Student: The target is a DUF559 domain-containing protein from Alphaproteobacteria: MRAERKTFDRAKALRRDLSLPEVVLWECLRGRRLGGLRFRRQHPVGPYVLDFYCAKPRLAVEVDGAHHDLPEQMSHDQRRDSWLGAQGIRVIRIAATDILDERALDGMLVMIAGAAEREGG

The starting binder is a nanobody, numbered sequentially along its chain: QVQLQESGGGLVQPGGSLRLSCAASGFTDSDAIESWVRQAPGEGREWVSTISVSTGSTYYADSVKGRFTIARDNVKNTLYLLMDSLKSDDTAVYYCARFELRSPLVRYWGQGTQVTVSS

The two are predicted to dock like this:
Amino acid sequence: MRAERKTFDRAKALRRDLSLPEVVLWECLRGRRLGGLRFRRQHPVGPYVLDFYCAKPRLAVEVDGAHHDLPEQMSHDQRRDSWLGAQGIRVIRIAATDILDERALDGMLVMIAGAAEREGG
Amino acid sequence: QVQLQESGGGLVQPGGSLRLSCAASGFTDSDAIESWVRQAPGEGREWVSTISVSTGSTYYADSVKGRFTIARDNVKNTLYLLMDSLKSDDTAVYYCARFELRSPLVRYWGQGTQVTVSS
């Protein structure tokens, strides 16, 4: 799936700095080092920008920073997930604190690799 | 014994330059990243820069991009932060940290070194 031109230009204009949890996760994903999967960073699709995206299994992985379960924010996330699901894109959300927790990150990487394999060929 | 030891902090005028060092000892795994993180008085920790030990890839926060350079001497196992064009907003305690990326994932922190940019 390719992003529309408008979303691509918006992603460039809205590209924000990496945070430490994003750098940690990216260093685990880049260069096909997780199960040979090719992830891209800050991938634009439709009206959204995905933190990490692997095209073949159509799998997005996103880092959630400090957040609260507010109704408005939950509604936005639900709308985003529904739209991505309609495009055939699955989303895994990982809390920044789980990425920085040495005991949780390995489990999250296993989950990502497993989700990618369940896509099937 | 695993240790991270920062040095090179001090008082510097705005526009000045400073080089921080972080000597790493006791580490054997190169599948790691090493970072600089700073903390100004009364604020939370702010990520500054990261380098991959194995690949040399570098990453910078927007607030320091173009002014700071992270580097690593793999022979000496020493991490550097070369700081140019310093501003008063750069005043903080600077910590080095090491994250080993594979099992078990382990995190180490240094004791910090004070950087003061007086204006």

Tutor: Every structure and binding outcome here is a computer prediction, not a measurement.

Student: Should I expect the binder swaps R102Q and R107K to leave binding intact, or change it?

Tutor: They are predicted to leave it intact, so the starting sequence remains the working design. In the CDR3 loop, position 102 has no steady contact either way. R107 hydrogen-bonds to the backbone of target I99 and L100. Lysine keeps the L100 bond and adds a backbone hydrogen bond with target E102, while binder S103 gains a bond to target D106. These changes may balance out.

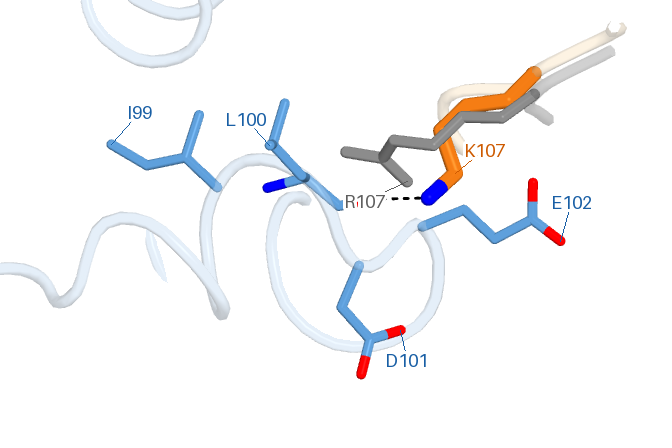
R107K, with the old side chain gray, the new one orange, and target I99, L100, D101 and E102 blue. The close-ups each come from a single predicted structure, whose polar contacts are dashed; only those that persist from model to model count as bonds in the text.

Student: Does D31Y with Y59R give the target a stronger partner than the working design?

Tutor: No, a far weaker one is predicted. D31 in CDR1 forms a salt bridge with target R33, while Y59 in CDR2 lies against target V23, W26 and E27 and hydrogen-bonds to E27. The candidate has no reliable bound position, and neither swap can be blamed alone.

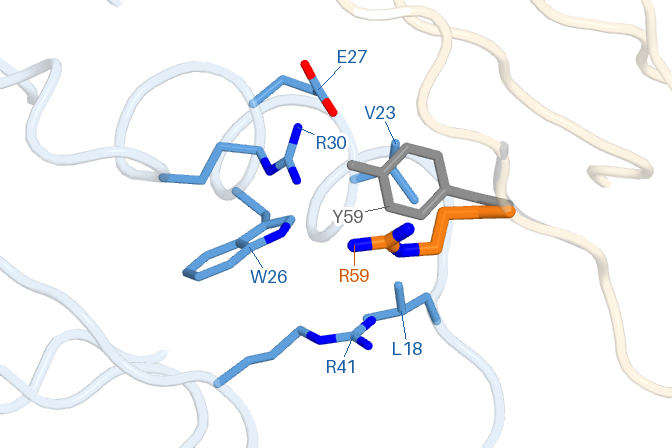
Y59R overlaid on the earlier pose, near target V23, W26 and E27.

Student: Summarise the binding consequence of Y59V.

Tutor: Sharply reduced predicted binding. The nanobody cannot be placed with confidence. Valine is short and has no hydroxyl, so it presumably replaces neither the ring's packing nor the hydrogen bond to target E27.

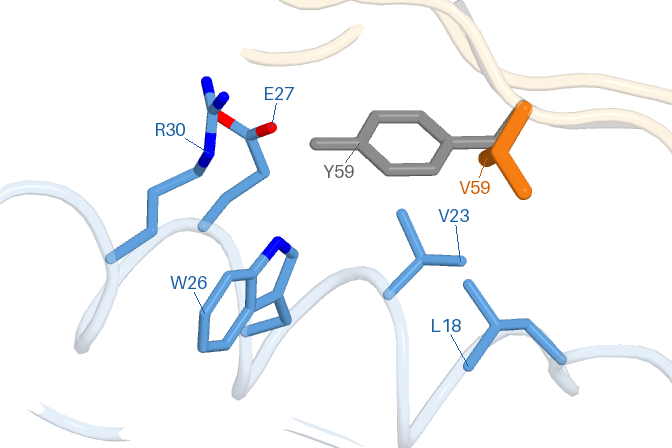
Y59V superimposed on the earlier pose, beside target V23, W26 and E27.

Student: How would you describe the impact of S52K with L101M?

Tutor: Strongly negative, the prediction says. S52 in CDR2 hydrogen-bonds to target E27, and L101 in CDR3 rests against the same residue. Lysine might complement that glutamate's charge, but it needs much more room than serine. With two swaps and no dependable complex, the cause stays open.

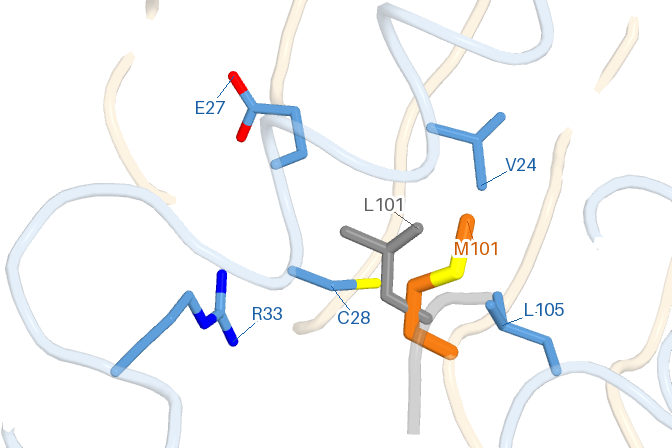
L101M laid onto the earlier pose, among target V24, E27, C28, R33 and L105.

Student: Can you tell me whether L101M alone helps or damages the interface?

Tutor: Predicted binding suffers badly. No convincing arrangement emerges, even with binder S52 retained. Methionine is hydrophobic too, so leucine's branched shape may be what suits the spot beside target E27.

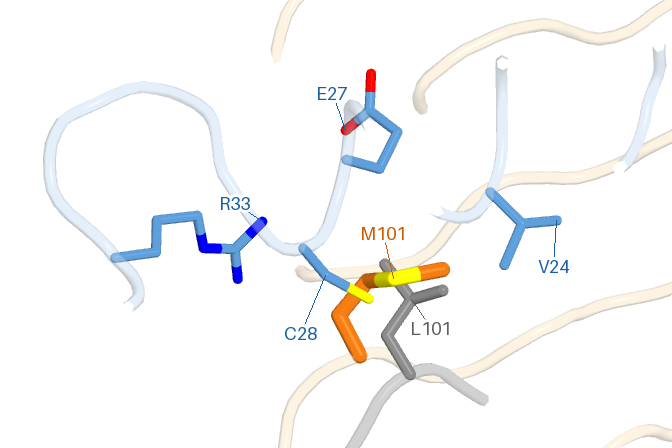
L101M with target V24, E27, C28 and R33.

Student: Would Y59I leave the nanobody binding any differently from the working design?

Tutor: Yes, far more weakly in the prediction. Its position on the target becomes uncertain. Isoleucine is larger than valine but still lacks tyrosine's flat ring and hydroxyl, which suggests that hydrophobicity alone is insufficient here.

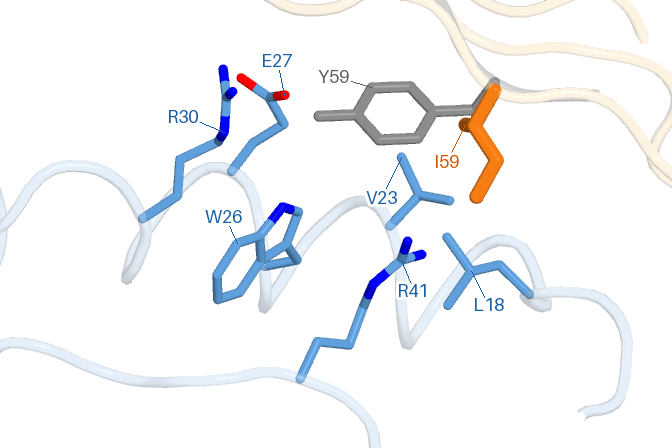
Y59I overlaid on the earlier pose, near target L18, V23, W26 and E27.

Student: Should I expect F99V to preserve binding, or change it?

Tutor: Expect a large change for the worse. F99 in CDR3 only grazes target L20 and L100, yet the valine candidate has no trustworthy placement. Such light contacts do not explain the loss.

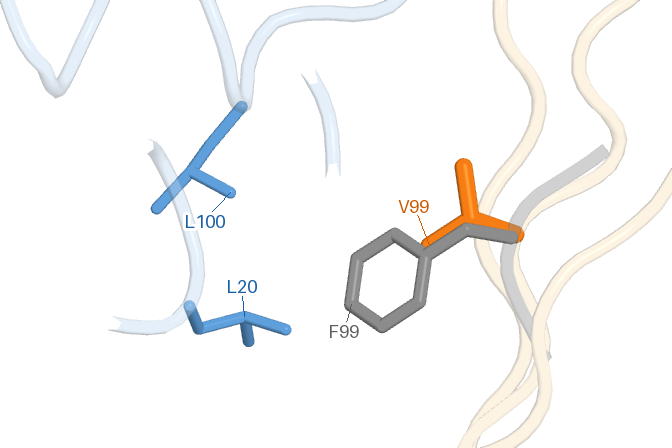
F99V superimposed on the earlier pose, with target L20 and L100.

Student: Does L105W with R107K make a stronger partner?

Tutor: Yes, a stronger one is predicted, and both CDR3 swaps enter the working design. Binder L105 touches target E102 and the target's own L105. Tryptophan keeps both and also reaches target C28, D106 and L109. K107 retains the hydrogen bond to target L100's backbone, loses the one to I99 and forms a salt bridge with E102. The broad ring plausibly covers this partly hydrophobic patch better, though its contribution is not isolated.

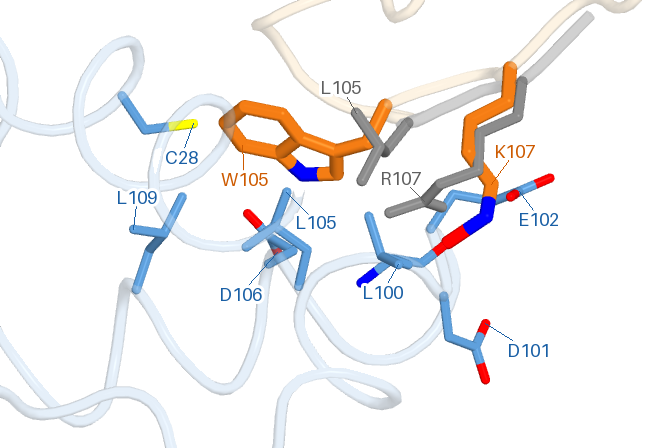
L105W and R107K with target C28, L100, E102, L105, D106 and L109.

Student: Sum up what Y59R alone does to binding.

Tutor: Greatly reduced binding is predicted, with no clear way of sitting on the target. Arginine could in principle pair with target E27, but its charge apparently cannot replace the tyrosine ring lying across target V23 and W26.

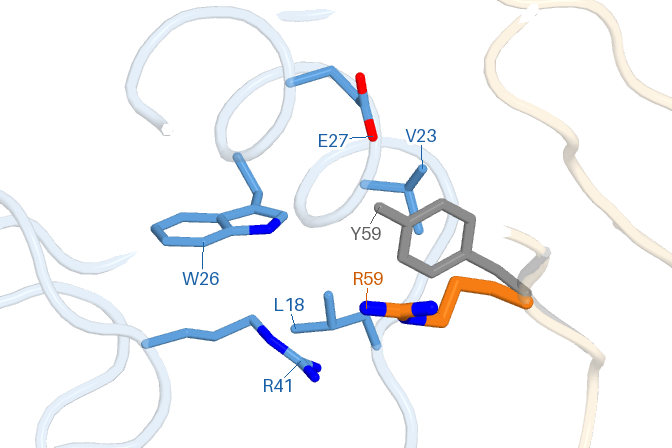
Y59R laid onto the earlier pose, beside target L18, V23, W26, E27 and R41.

Student: How would you describe the impact of D31Q?

Tutor: Very negative, going by the prediction. The bound geometry is unresolved. Glutamine can hydrogen-bond but has no negative charge, so losing the salt bridge to target R33 is a likely cause.

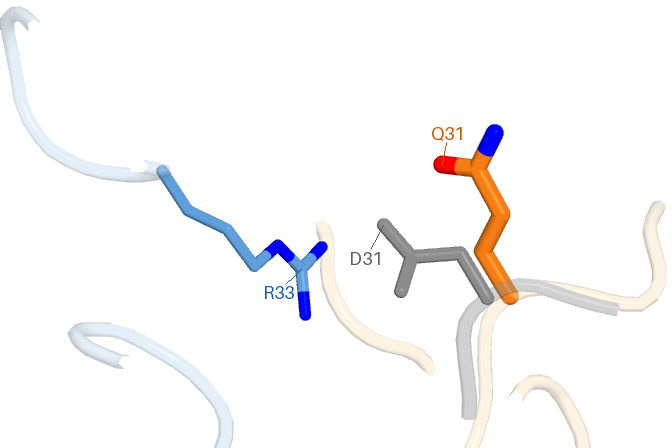
D31Q overlaid on the earlier pose, with target R33.

Student: Does T50I with S54W help or damage the interface?

Tutor: Binding is expected to suffer severely. In CDR2, T50 sits against target V23, and S54 just brushes target R30. Both replacements are bulkier and less polar, so crowding is possible, but there is no credible complex to inspect and either swap could be responsible.

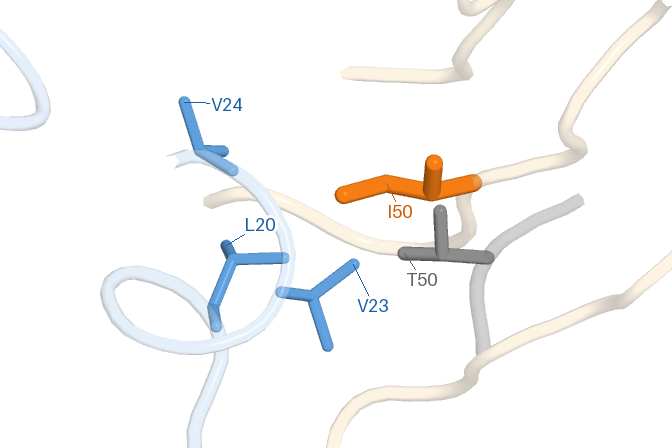
T50I with target L20, V23 and V24.

Student: Would L101E with W105E make the nanobody bind any differently?

Tutor: Yes, far more weakly, as modelled. No reliable binding mode appears. The swaps replace the leucine against target E27 and the tryptophan spanning target C28, E102, L105, D106 and L109. Glutamates probably sacrifice hydrophobic packing while bringing negative charge to already acidic surroundings.

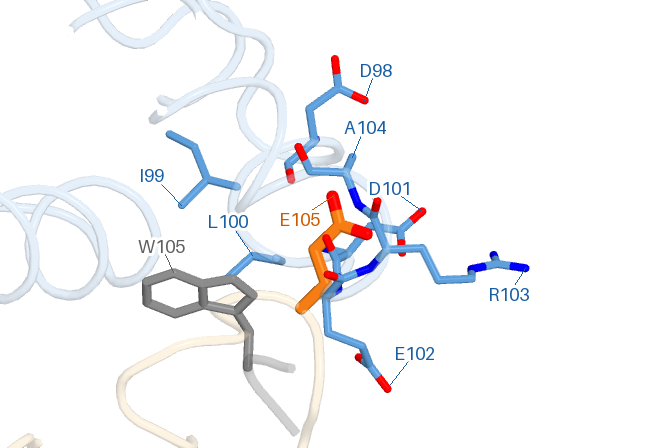
W105E superimposed on the earlier pose, with target residues D98 through A104.

Student: Should I expect P104L with K107Q to leave binding intact, or change it?

Tutor: Expect a change for the worse. At CDR3 position 104, proline skims target E102, and leucine only skims E102 and D106. Q107 keeps the hydrogen bond to target L100's backbone and touches E102, but loses the salt bridge and the packing against L100. Those losses may matter, as may removing proline's restraint on the loop.

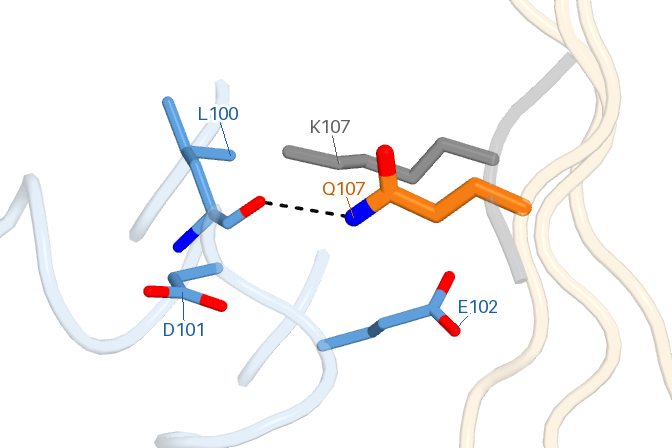
K107Q with target L100, D101 and E102.

Student: Does T55W with K107Y give the target a stronger partner?

Tutor: No, an equivalent one is predicted, so neither swap is kept. T55 in CDR2 hardly reaches target R30, whereas tryptophan lies against target R30 and G31. Binder S57 and Y59 also gain hydrogen bonds to R30. Meanwhile, Y107 gives up the bond to target L100 and the bridge to E102, and binder Y59 loses its packing against target W26. Gains and losses may cancel.

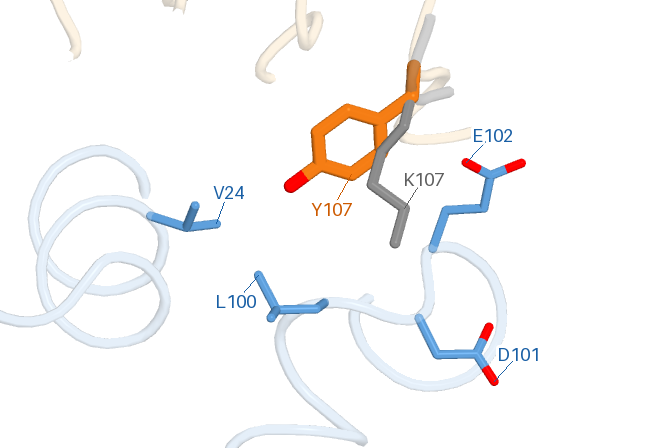
K107Y with target V24, L100, D101 and E102.

Student: Summarise the binding consequence of S30D with S57D.

Tutor: Enhanced predicted binding, and both swaps join the working design. Position 30 in CDR1 has no steady contact before or after. In CDR2, S57 lightly touches target E27, and aspartate puts a like charge near it, which is normally unfavorable. The contacts do not explain this gain.

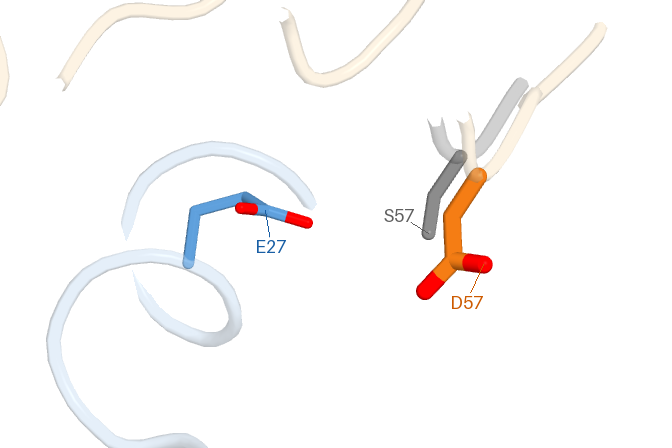
S57D beside target E27.

Student: How would you describe the impact of L101Y?

Tutor: Strongly negative in the prediction. In the working design, L101 rests against target E27 and makes a backbone hydrogen bond to target R33. The tyrosine candidate cannot be positioned reliably. As with methionine, the site seems to prefer leucine's size and shape.

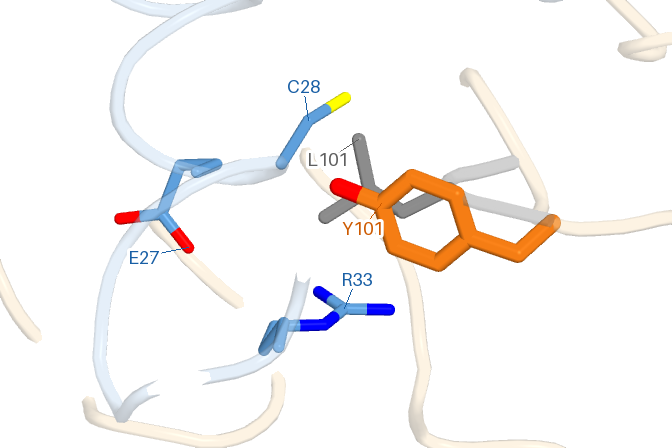
L101Y laid onto the earlier pose, near target E27, C28 and R33.

Student: Can you tell me whether V106W helps or damages the interface?

Tutor: Predicted binding simply holds, and the swap is not kept. V106 in CDR3 has no lasting contact, while tryptophan reaches target E102. However, binder W105 loses its packing against target C28 and D106, and binder L101 loses its bond to target R33. The new contact may merely offset those losses.

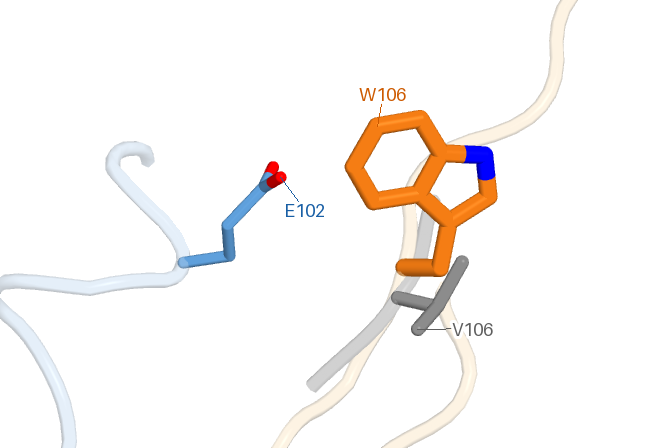
V106W beside target E102.

Student: Would T50S leave the nanobody binding any differently?

Tutor: Yes, more weakly, according to the prediction. Threonine packs against target V23, whereas serine, a methyl group smaller, only grazes L20 and V23. Binder I33 and F99 gain some packing, but the links from binder S54, L101 and K107 to target R30, R33 and E102, respectively, disappear. That methyl may help seat the wider interface.

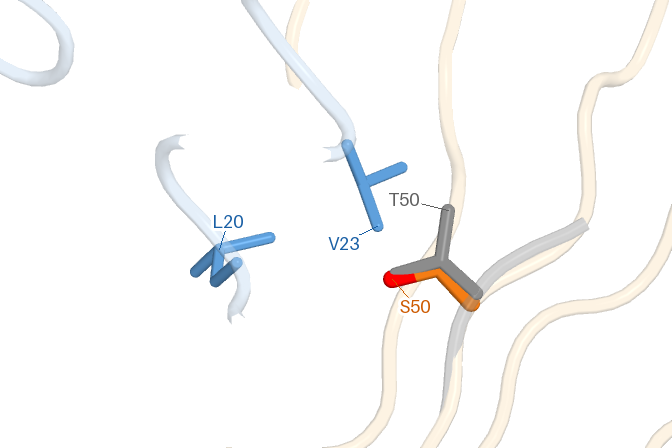
T50S with target L20 and V23.

Student: Should I expect F99M to leave binding intact, or change it?

Tutor: Expect a change for the better, so the swap is kept. F99 only brushes target L20, whereas methionine settles against target V24. Binder T55 gains packing against target R30, although binder I33 and W47 lose theirs against target V24 and L18, respectively. A long, flexible side chain may fit where a rigid ring sits less well and valine falls short.

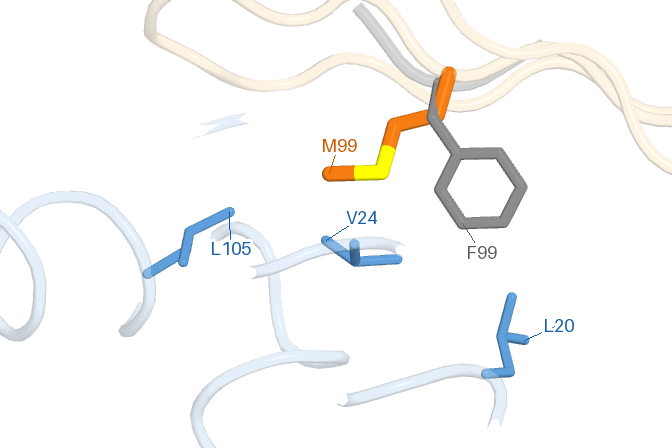
F99M with target L20, V24 and L105.

Student: Which design comes out best overall?

Tutor: The one carrying S30D, S57D, F99M, L105W and R107K: QVQLQESGGGLVQPGGSLRLSCAASGFTDDDAIESWVRQAPGEGREWVSTISVSTGDTYYADSVKGRFTIARDNVKNTLYLLMDSLKSDDTAVYYCARMELRSPWVKYWGQGTQVTVSS

Its predicted binding is far better than the starting design's, and confidence in its modelled interface is moderate.

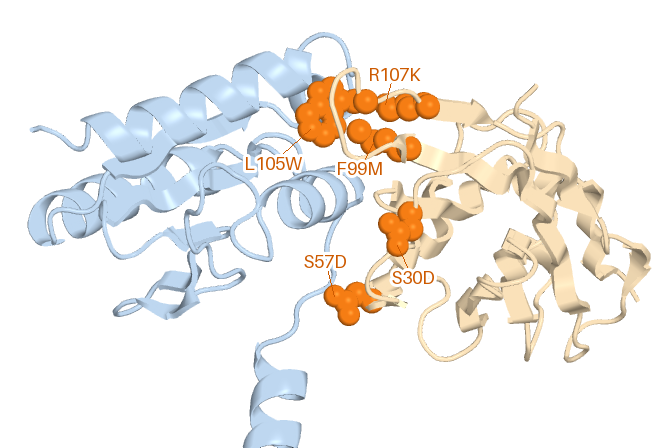
The whole final complex, with the target pale blue, the binder pale orange and the side chains that differ from the start as orange spheres.

Student: What does this target want from a binder?

Tutor: The predictions favor a close fit around the target helix bearing V23, V24, W26 and E27. On the binder, that means tyrosine at 59 for its ring and hydrogen bond, leucine at 101, threonine at 50 and flexible methionine at 99. Binder I33 and framework W47 add packing, and S52 hydrogen-bonds to target E27.

They also favor an acidic side chain at binder position 31, facing target R33, and the pairing of W105 and K107: a broad ring over target C28, L105 and L109, with a positive charge beside target E102. Binder D30 and D57 are favored as a pair, for reasons the contacts leave unclear.

The predictions argue against aliphatic residues or arginine at binder position 59, neutralising 31, shrinking 50 to serine or 99 to valine, and replacing leucine at 101, even with methionine. Extra contact alone is not enough, since the candidates with tryptophan at 55 or 106 gain contacts in one place, lose them in another and show no predicted advantage.